# Covering a Glyoxalase Strand Face with a Nanobody

How does a binder cover a surface that is greasy in the middle and polar around it? Hydrophobic side chains suit the middle, but nearby charges and hydrogen-bonding groups also need suitable partners. That is the problem posed by this glyoxalase from Gammaproteobacteria, whose sequence here may be a single domain. The binder is a nanobody, which meets the target through three loops, CDR1 to CDR3, and some framework.

All structures here are computed models, and whether each change helps or hurts is also a computed prediction, not a measurement. Numbering simply counts along each chain as shown, not by an antibody scheme.

Target sequence: MREQAENFVMHLLVEDVDAWHRHLSESGLTERFAVRMGDLVDQPWGMREFVLFDPSGVLWHIAQNI

Starting nanobody: QVQLVESGGGLVQAGGSLRLSCAASGRTAYIYDMGWFRQAPGKERDIVAAITRNGELTYYADSVKGRFTISRDNAKNTVYLQMNSLKPEDTAVYYCNAAYYDLLNGRYGYSWGQGTQVTVSS

Predicted starting complex, target first:
């Protein structure tokens, strides 16, 4: 991966984004680490995704091709 | 390509306020995440605040929580940083950043502004 200071956005492509969203929502991670997580959305470029900020401020897009 | 233009920096006394603006322009179809970073002399560039496209999620560095507020106006493709209760340690060059999707090339892109100086005097 490139230098951490250049981008705050990371992309993770998964096979089942709905399962990932449910698992992370149920894990207690958001409460334990003050991690904030968004709702699933279908983007106009053919991705279904949700986002979350990790504790260091990196914004993750967790997405599935649809 | 997305171009970012910051404004609103300047010199202010400790305890004062400033509002930064960053207008995004270009032919890119979708600008989704926007944020503010800062770099003080001799330091690395650090995230200050970030906001998602629909505004539901925000992030603030611990050093600015409760004092700074990020917001955006998607009709203008503009992100704002309201900085209240400013301290000398907030002195830095503030950079706007945006993540976008380029529909013509089918890929993600990122843009940085040229930066705006904020100086907080005691």
């Amino acid at each position: 991966m490139r230098e951490q200071a250049e981008n705050f956005v990371m992309h993770l492509l998964v096979e089942d984004v709905d399962a990932w969203h449910r698992h992370l929502s149920e894990s207690g991670l958001t409460e334990r680490f003050a991690v904030r997580m968004g709702d699933l959305v279908d983007q106009p470029w053919g991705m279904r995704e949700f986002v979350l900020f990790d504790p260091s401020g990196v914004l993750w897009h967790i997405a599935q091709n649809i | 390509q997305v171009q970012l233009v910051e404004s609103g920096g300047g010199l202010v006394q400790a305890g004062g306020s400033l509002r930064l603006s960053c207008a995004a322009s270009g032919r890119t179809a979708y600008i989704y995440d926007m944020g503010w970073f800062r770099q003080a002399p001799g330091k690395e560039r650090d995230i200050v605040a970030a906001i998602t496209r629909n505004g539901e999620l925000t992030y603030y560095a611990d050093s600015v929580k409760g004092r700074f507020t990020i917001s955006r106006d998607n009709a203008k493709n503009t992100v704002y940083l309201q900085m209240n209760s400013l301290k000398p340690e907030d002195t830095a060059v503030y950079y706007c950043n945006a993540a976008y999707y380029d529909l013509l090339n089918g890929r993600y892109g990122y843009s940085w502004g040229q930066g705006t100086q904020v100086t907080v005097s005691s």

On the target, Phe8, Val9, Val51, Phe53 and Leu59 supply greasy surface, and Trp45 offers a broad aromatic one. His11, His61, Gln43, Arg36 and Asp39 bring polarity or charge. Each mutant below is compared with the current lead, the best design so far.

## CDR1 and CDR2 across the strands

Problem: What happens when CDR1 gains a large side chain and CDR2 trades a ring for a charge? The mutant combines Gly35Phe and Tyr59Arg. Gly35 makes only slight contact with target Phe8, while Tyr59 packs against target Phe53, Ser56 and Gly57.

Solution: The mutant outperforms the starting design in silico and becomes the current lead, carrying Phe35 and Arg59. Phe35 now packs against target Val9. Arg59 stays on target Phe53 and Gly57, and its side chain hydrogen-bonds to the Gly57 backbone. These added contacts probably help, though the pair cannot be separated here.

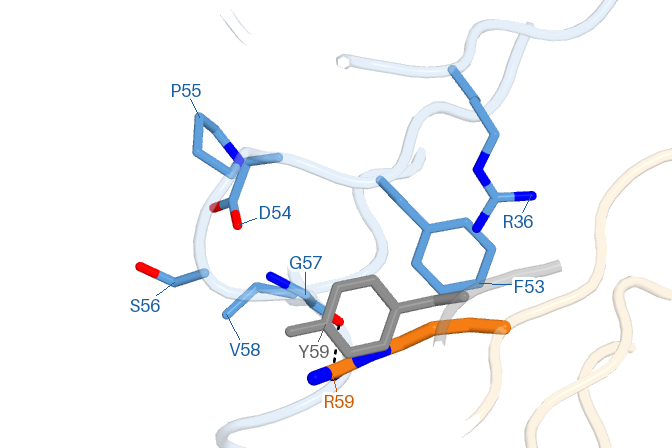
Tyr59Arg near target Phe53, Ser56 and Gly57, with the old side chain gray, the new one orange and target residues blue. Only one of the repeated predictions is pictured each time, with dashes for its possible hydrogen bonds; the discussion ignores those that don't recur across predictions.

Problem: Can the polar contacts of CDR1 be rebuilt with other side chains? This mutant carries Tyr32Ile, Asp33His and Tyr101Lys. Tyr32 hydrogen-bonds to target His11 and also touches Trp45 and His61. Asp33 hydrogen-bonds to target His61 and packs on Leu59, and Tyr101 lies on target Trp45.

Solution: It is predicted to bind worse, so the lead is unchanged. Ile32 and Lys101 still reach target Trp45, and His33 still reaches Leu59, but the hydrogen bonds from positions 32 and 33 are gone. Their loss may explain the result, though the three substitutions share the blame.

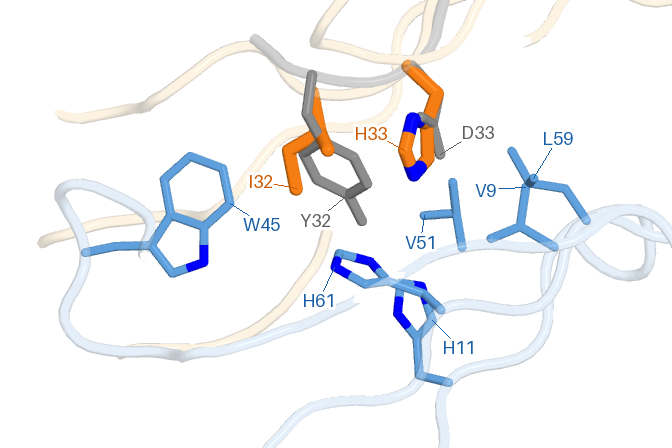
Tyr32Ile and Asp33His near target His11, Trp45, Leu59 and His61.

Problem: How much side chain does position 35 need? Phe35Val is tested alone, replacing the ring that packs against target Val9.

Solution: Predicted affinity is lower, and Phe35 stays. Val35 makes no lasting contact with the target, probably because it is too small to replace the ring.

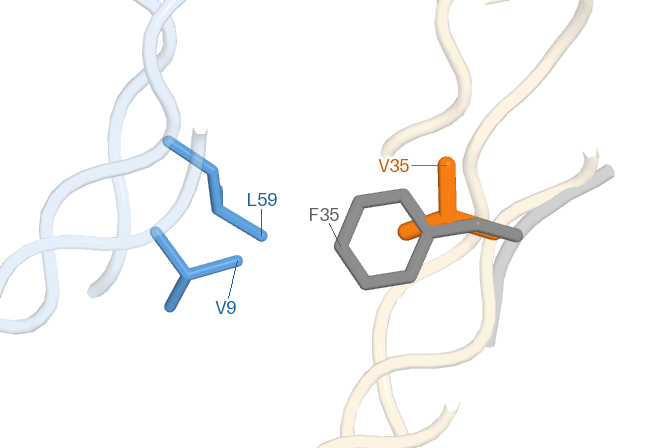
Phe35Val near target Val9 and Leu59.

## CDR2 at Phe53, with neighbors in CDR1 and CDR3

Problem: Do positions 59 and 101 tolerate smaller, uncharged side chains? The substitutions are Arg59Thr and Tyr101Val. Arg59 packs on target Phe53 and Gly57 and bonds to the Gly57 backbone, while Tyr101 covers target Trp45.

Solution: The mutant ranks lower than the current lead, which stands. The modelled complex is too uncertain to show what Thr59 or Val101 touches. Both are smaller than the residues they replace, so lost coverage is a reasonable guess, but neither can be singled out.

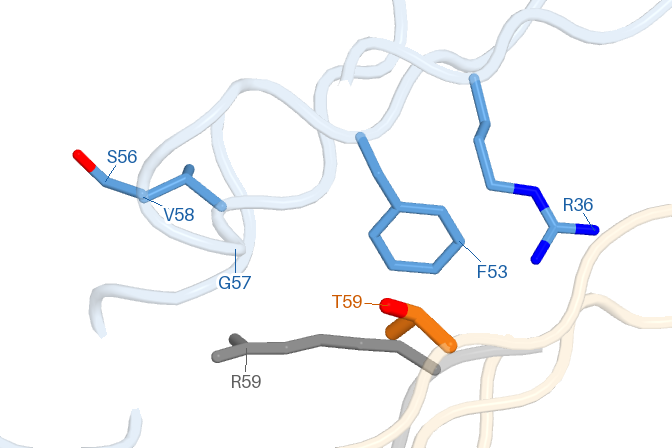
Arg59Thr near target Phe53, Ser56 and Gly57.

Problem: What if CDR1 keeps nearly the same shapes but changes its charge and polarity? Asp33Asn removes a negative charge from the residue bonded to target His61, and Phe35Tyr adds a hydroxyl to the ring on target Val9.

Solution: The pair is computed to be strongly unfavorable, and the lead does not move. No reliable placement emerges for either new side chain. The lost charge near His61 may matter, but the two effects remain tangled.

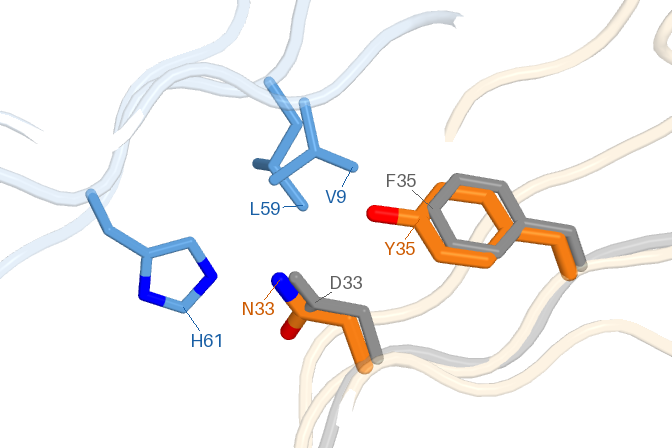
Asp33Asn and Phe35Tyr near target Val9, Leu59 and His61.

Problem: Are the larger side chains at the CDR tips needed? This mutant joins Tyr32Gly, Glu56Gly and Tyr101Arg. Tyr32 touches target His11, Trp45 and His61. Glu56 sits near target Asp39, a residue of like charge, and Tyr101 packs on target Trp45.

Solution: In silico, this mutant underperforms, and the lead is kept. Gly32 and Gly56 make no lasting contacts, although Arg101 remains on target Trp45. Glycine has no side chain to replace what Tyr32 provided, a likely cost within a trio that cannot be divided.

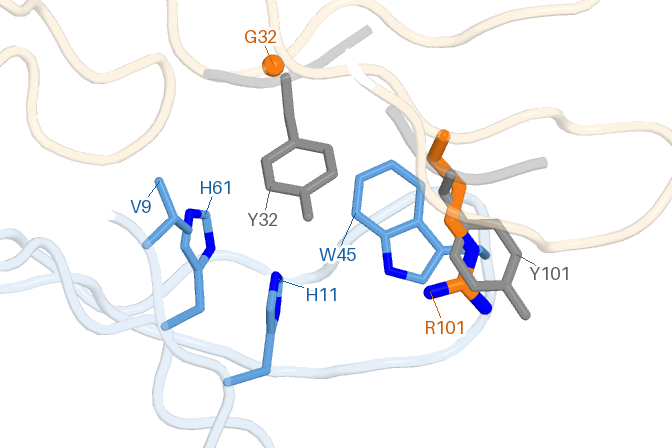
Tyr32Gly and Tyr101Arg near target His11, Trp45 and His61.

Problem: Can CDR2 make better use of the charges around it? Glu56His removes the negative charge near target Asp39, while Thr58Asp places one near target Arg36. The backbone of Thr58 already hydrogen-bonds to Arg36.

Solution: Even so, the combination is predicted to bind worse, leaving the lead in place. Asp58 keeps the backbone bond and gains a salt bridge with target Arg36, while His56 finds no steady partner. Elsewhere, binder Arg53 loses its contacts with target Gln43 and Trp45, which may offset the new salt bridge.

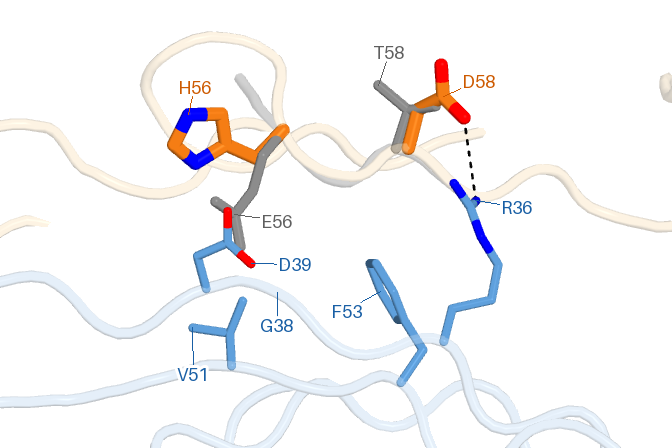
Thr58Asp and Glu56His near target Arg36 and Asp39.

Problem: Does the residue over target Trp45 work better with a positive charge than with a phenol ring? Tyr101Arg is tested alone, in place of a tyrosine that packs on that tryptophan.

Solution: The single substitution ranks lower, and Tyr101 remains in the lead. Arg101 still covers target Trp45, so its own contact does not explain the drop. Nearby, binder Arg53 loses target Gln43 and Trp45, and Tyr30 loses Pro44, a possible cause.

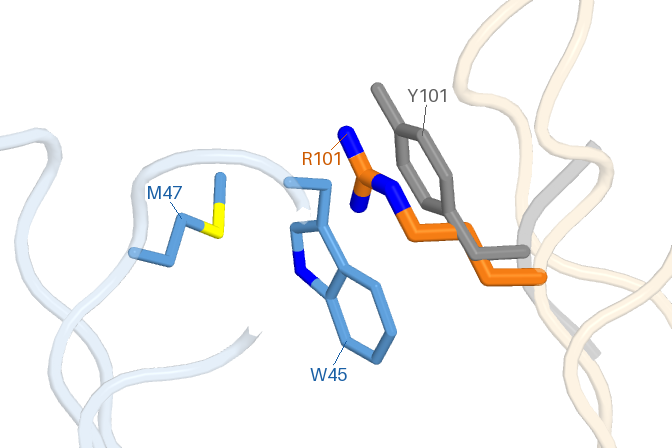
Tyr101Arg near target Trp45 and Met47.

## The Leu57 contact and the CDR1 tip

Problem: Does the exact shape of a greasy CDR2 side chain matter? Leu57Ile keeps the size but moves the branch. It comes with Tyr101Gly, which removes a side chain from target Trp45. Leu57 itself touches target Arg36, Met37, Val51 and Phe53.

Solution: Predicted affinity is much lower, and the lead is retained. The model gives no dependable view of the new contacts. Losing the Tyr101 ring is a likely cost, and what Ile57 contributes cannot be told apart from it.

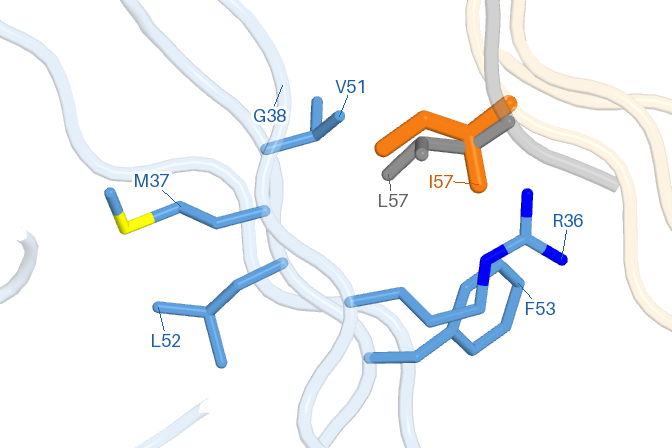
Leu57Ile near target Arg36, Met37, Val51 and Phe53.

Problem: Can an aliphatic side chain stand in for the ring at the CDR1 tip? Tyr30Ile is the only substitution, and Tyr30 packs on target Pro44 and Trp45.

Solution: It is computed to be unfavorable, so Tyr30 stays. Ile30 touches the same two target residues, and the contacts alone do not explain the result. The loss of an aromatic surface facing Trp45 is one possible reason.

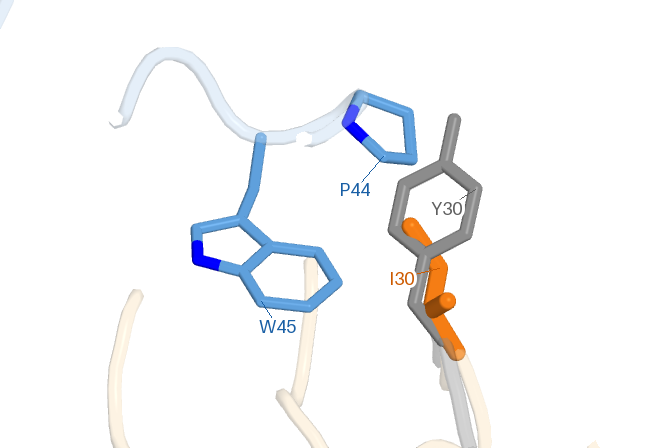
Tyr30Ile near target Pro44 and Trp45.

## CDR3 over Val9 and Trp45

Problem: What do three polar or charged substitutions do together? The mutant combines Glu56His, Ala99Asn and Tyr101Arg. Glu56 lies near like-charged target Asp39, Ala99 has no steady target contact, and Tyr101 packs on target Trp45.

Solution: This trio is predicted to bind better and becomes the current lead, now with His56, Asn99 and Arg101 as well as Phe35 and Arg59. Asn99 packs on target Val9, Arg101 stays on Trp45, and His56 has no lasting contact. The larger Asn99 side chain may help by reaching Val9. Tyr101Arg alone ranked lower in the previous lead, so the gain belongs to the combination.

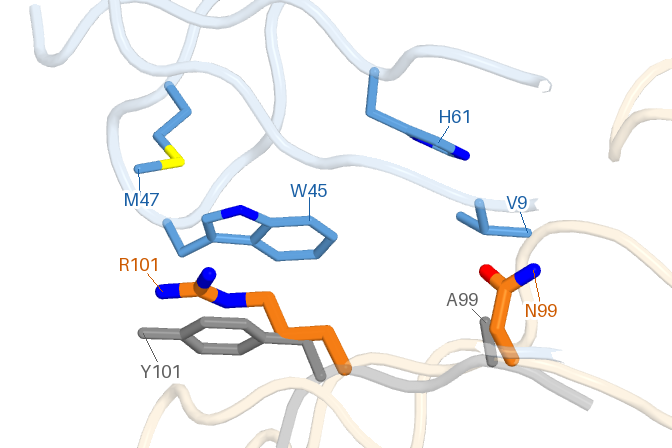
Tyr101Arg and Ala99Asn near target Val9 and Trp45.

Problem: In this new setting, is Arg59 still needed? Arg59Thr is tested alone, replacing a side chain that packs on target Phe53 and Gly57 and bonds to the Gly57 backbone.

Solution: The mutant underperforms in silico, and Arg59 is kept. Thr59 still packs on target Phe53 but loses both the packing and the hydrogen bond at Gly57. The shorter side chain probably reaches too little.

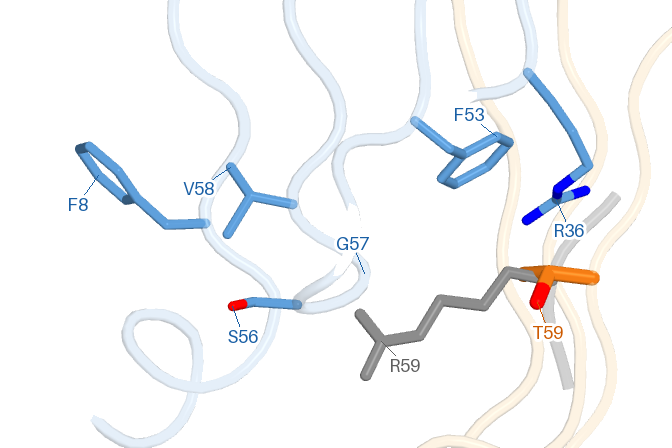
Arg59Thr near target Phe53, Ser56 and Gly57.

## Back across CDR2 and CDR1

Problem: Can two side chains be trimmed at once? Leu57Val shortens the residue on target Arg36, Met37 and Phe53, and Asn97Ser shrinks a CDR3 residue that only grazes target Ala5.

Solution: The pair ranks far lower, and the lead holds. Its contacts cannot be read with confidence. Since Leu57 has much the larger contact to lose, its trimming is the likelier cause, but no single-substitution test confirms this.

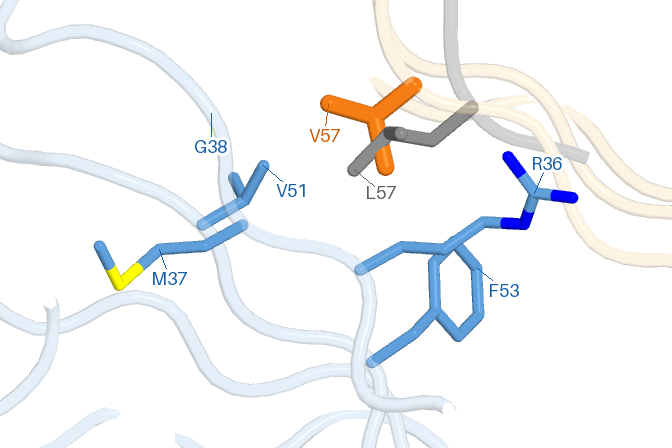
Leu57Val near target Arg36, Met37 and Phe53.

Problem: What if the charge at position 59 is reversed? Arg59Glu is joined by Thr52Ser and Arg101Tyr. Thr52 packs on target Val51 and Leu59, Arg59 on Phe53 and Gly57 with a bond to the Gly57 backbone, and Arg101 on Trp45.

Solution: Predicted affinity is much lower for this mutant, and the lead carries on. None of the three new side chains has a trustworthy position. Glutamate cannot offer the hydrogen-bond donors of arginine, a plausible loss at Gly57, but the other two substitutions may contribute.

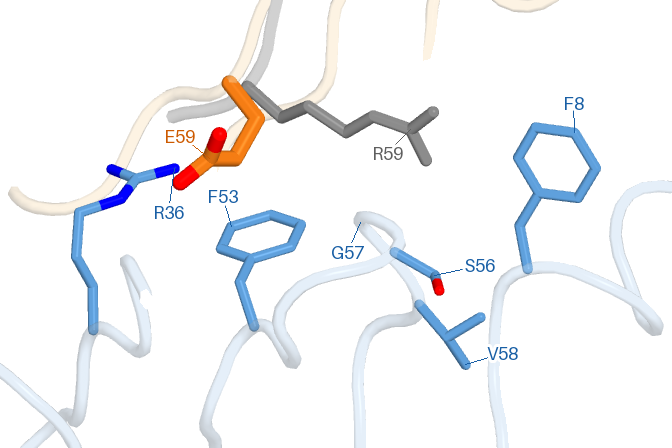
Arg59Glu laid onto the earlier design's pose, near target Phe53, Ser56 and Gly57.

Problem: Can CDR1 do without two of its rings? Tyr30Ile and Phe35Pro are combined, replacing rings that pack on target Trp45 and Val9, respectively.

Solution: The double mutant is computed to be highly unfavorable, and both rings stay. The complex is not modelled clearly enough to give new contacts. Loss of aromatic surface is a fair suspicion, without a way to divide it between the two positions.

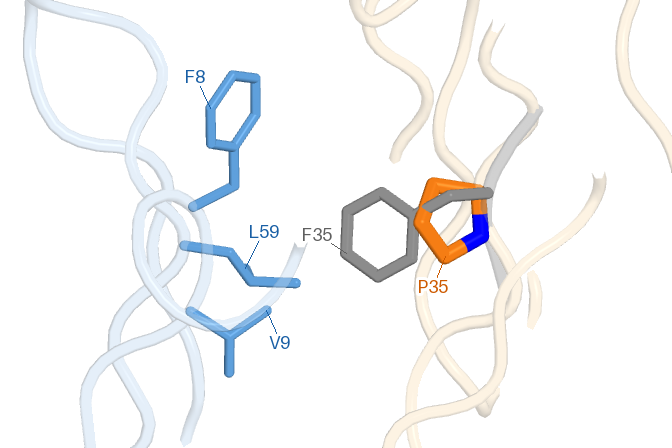
Phe35Pro laid onto the earlier design's pose, near target Phe8, Val9 and Leu59.

Problem: Should position 32 be polar or purely greasy? Tyr32Leu is tested alone. In the current lead, Tyr32 hydrogen-bonds to target Glu49 and packs on Glu49 and His61.

Solution: The mutant ranks far higher and becomes the current lead, adding Leu32 to the substitutions already carried. Leu32 gives up the contacts with target Glu49 and His61 and packs on Trp45 instead. A nonpolar side chain probably suits that greasy ring, though this one contact hardly accounts for so large a gain.

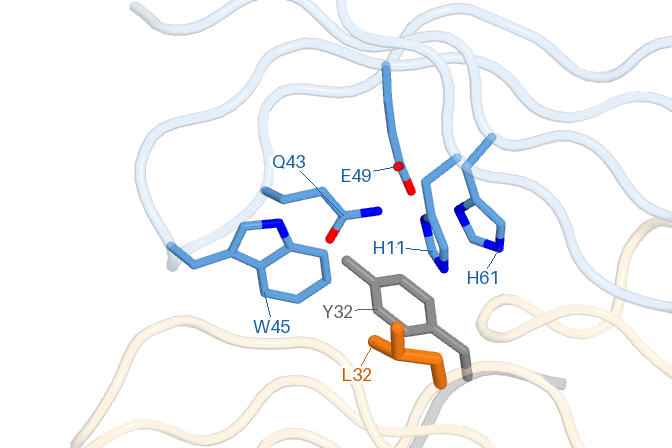
Tyr32Leu near target Trp45, Glu49 and His61.

Problem: Is there room for a large ring beside target Arg36? Thr58Trp is tested alone, at a position whose backbone hydrogen-bonds to that arginine.

Solution: It is predicted to bind worse, so Thr58 stays. Trp58 keeps the backbone bond and packs on target Arg36, but binder Arg53 loses its contact with Trp45. The bulk of tryptophan may disturb its surroundings.

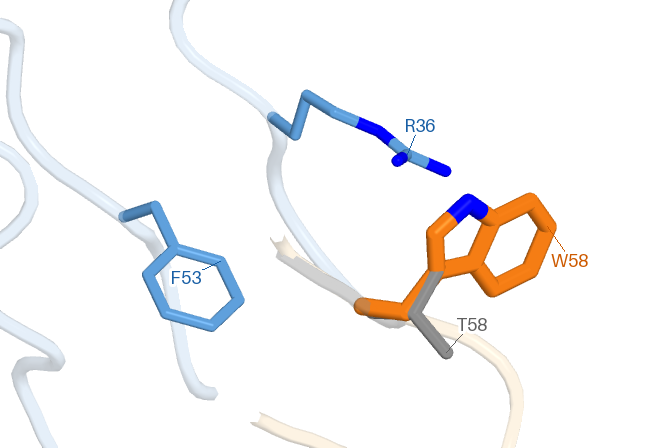
Thr58Trp near target Arg36 and Phe53.

## The complete interface

The overall best design is the Tyr32Leu mutant, which also carries Phe35, His56, Arg59, Asn99 and Arg101. Its predicted affinity is far higher than that of the starting design.

Final nanobody: QVQLVESGGGLVQAGGSLRLSCAASGRTAYILDMFWFRQAPGKERDIVAAITRNGHLTRYADSVKGRFTISRDNAKNTVYLQMNSLKPEDTAVYYCNANYRDLLNGRYGYSWGQGTQVTVSS

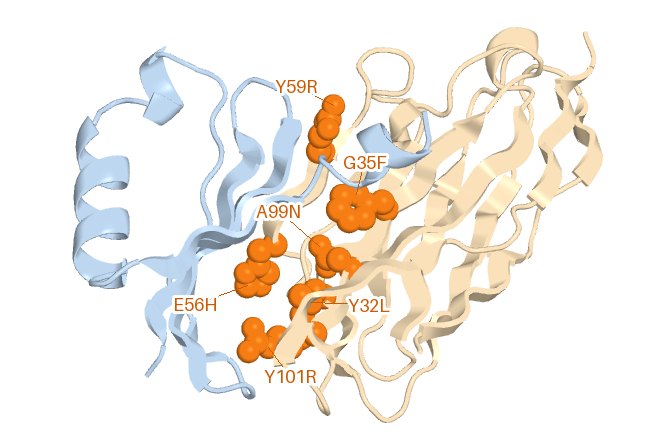
The whole final complex, with the target pale blue, the binder pale orange and side chains that differ from the start as orange spheres.

## What this target wants from a binder

The predictions favor greasy and aromatic side chains over the middle of the site. Phe35 suits target Val9: valine alone ranks lower there, while tyrosine and proline fail only in combinations. Around target Trp45, Tyr30 is favored over isoleucine, and Leu32 over tyrosine in the later lead. Leu57 looks worth keeping against Arg36, Met37 and Phe53, although isoleucine and valine were never tested alone.

Polar groups earn their place where they have a partner. Arg59 needs its reach and its hydrogen bond to the Gly57 backbone, and threonine alone does worse. Asp33 bonds to target His61, and mutants that replace it rank lower, always with other substitutions present. Thr58 already serves through its backbone; tryptophan alone ranks lower, as does aspartate paired with His56.

Some lessons depend on context. Arg101 is unfavorable alone in the earlier lead but belongs to the better trio with His56 and Asn99, whose separate effects are unknown. What to avoid, then, is trimming the side chains over Val9 and Gly57, adding bulk at position 58, or trusting a new contact by itself: a salt bridge to target Arg36 did not rescue its mutant. Whether the final design truly binds remains to be tested.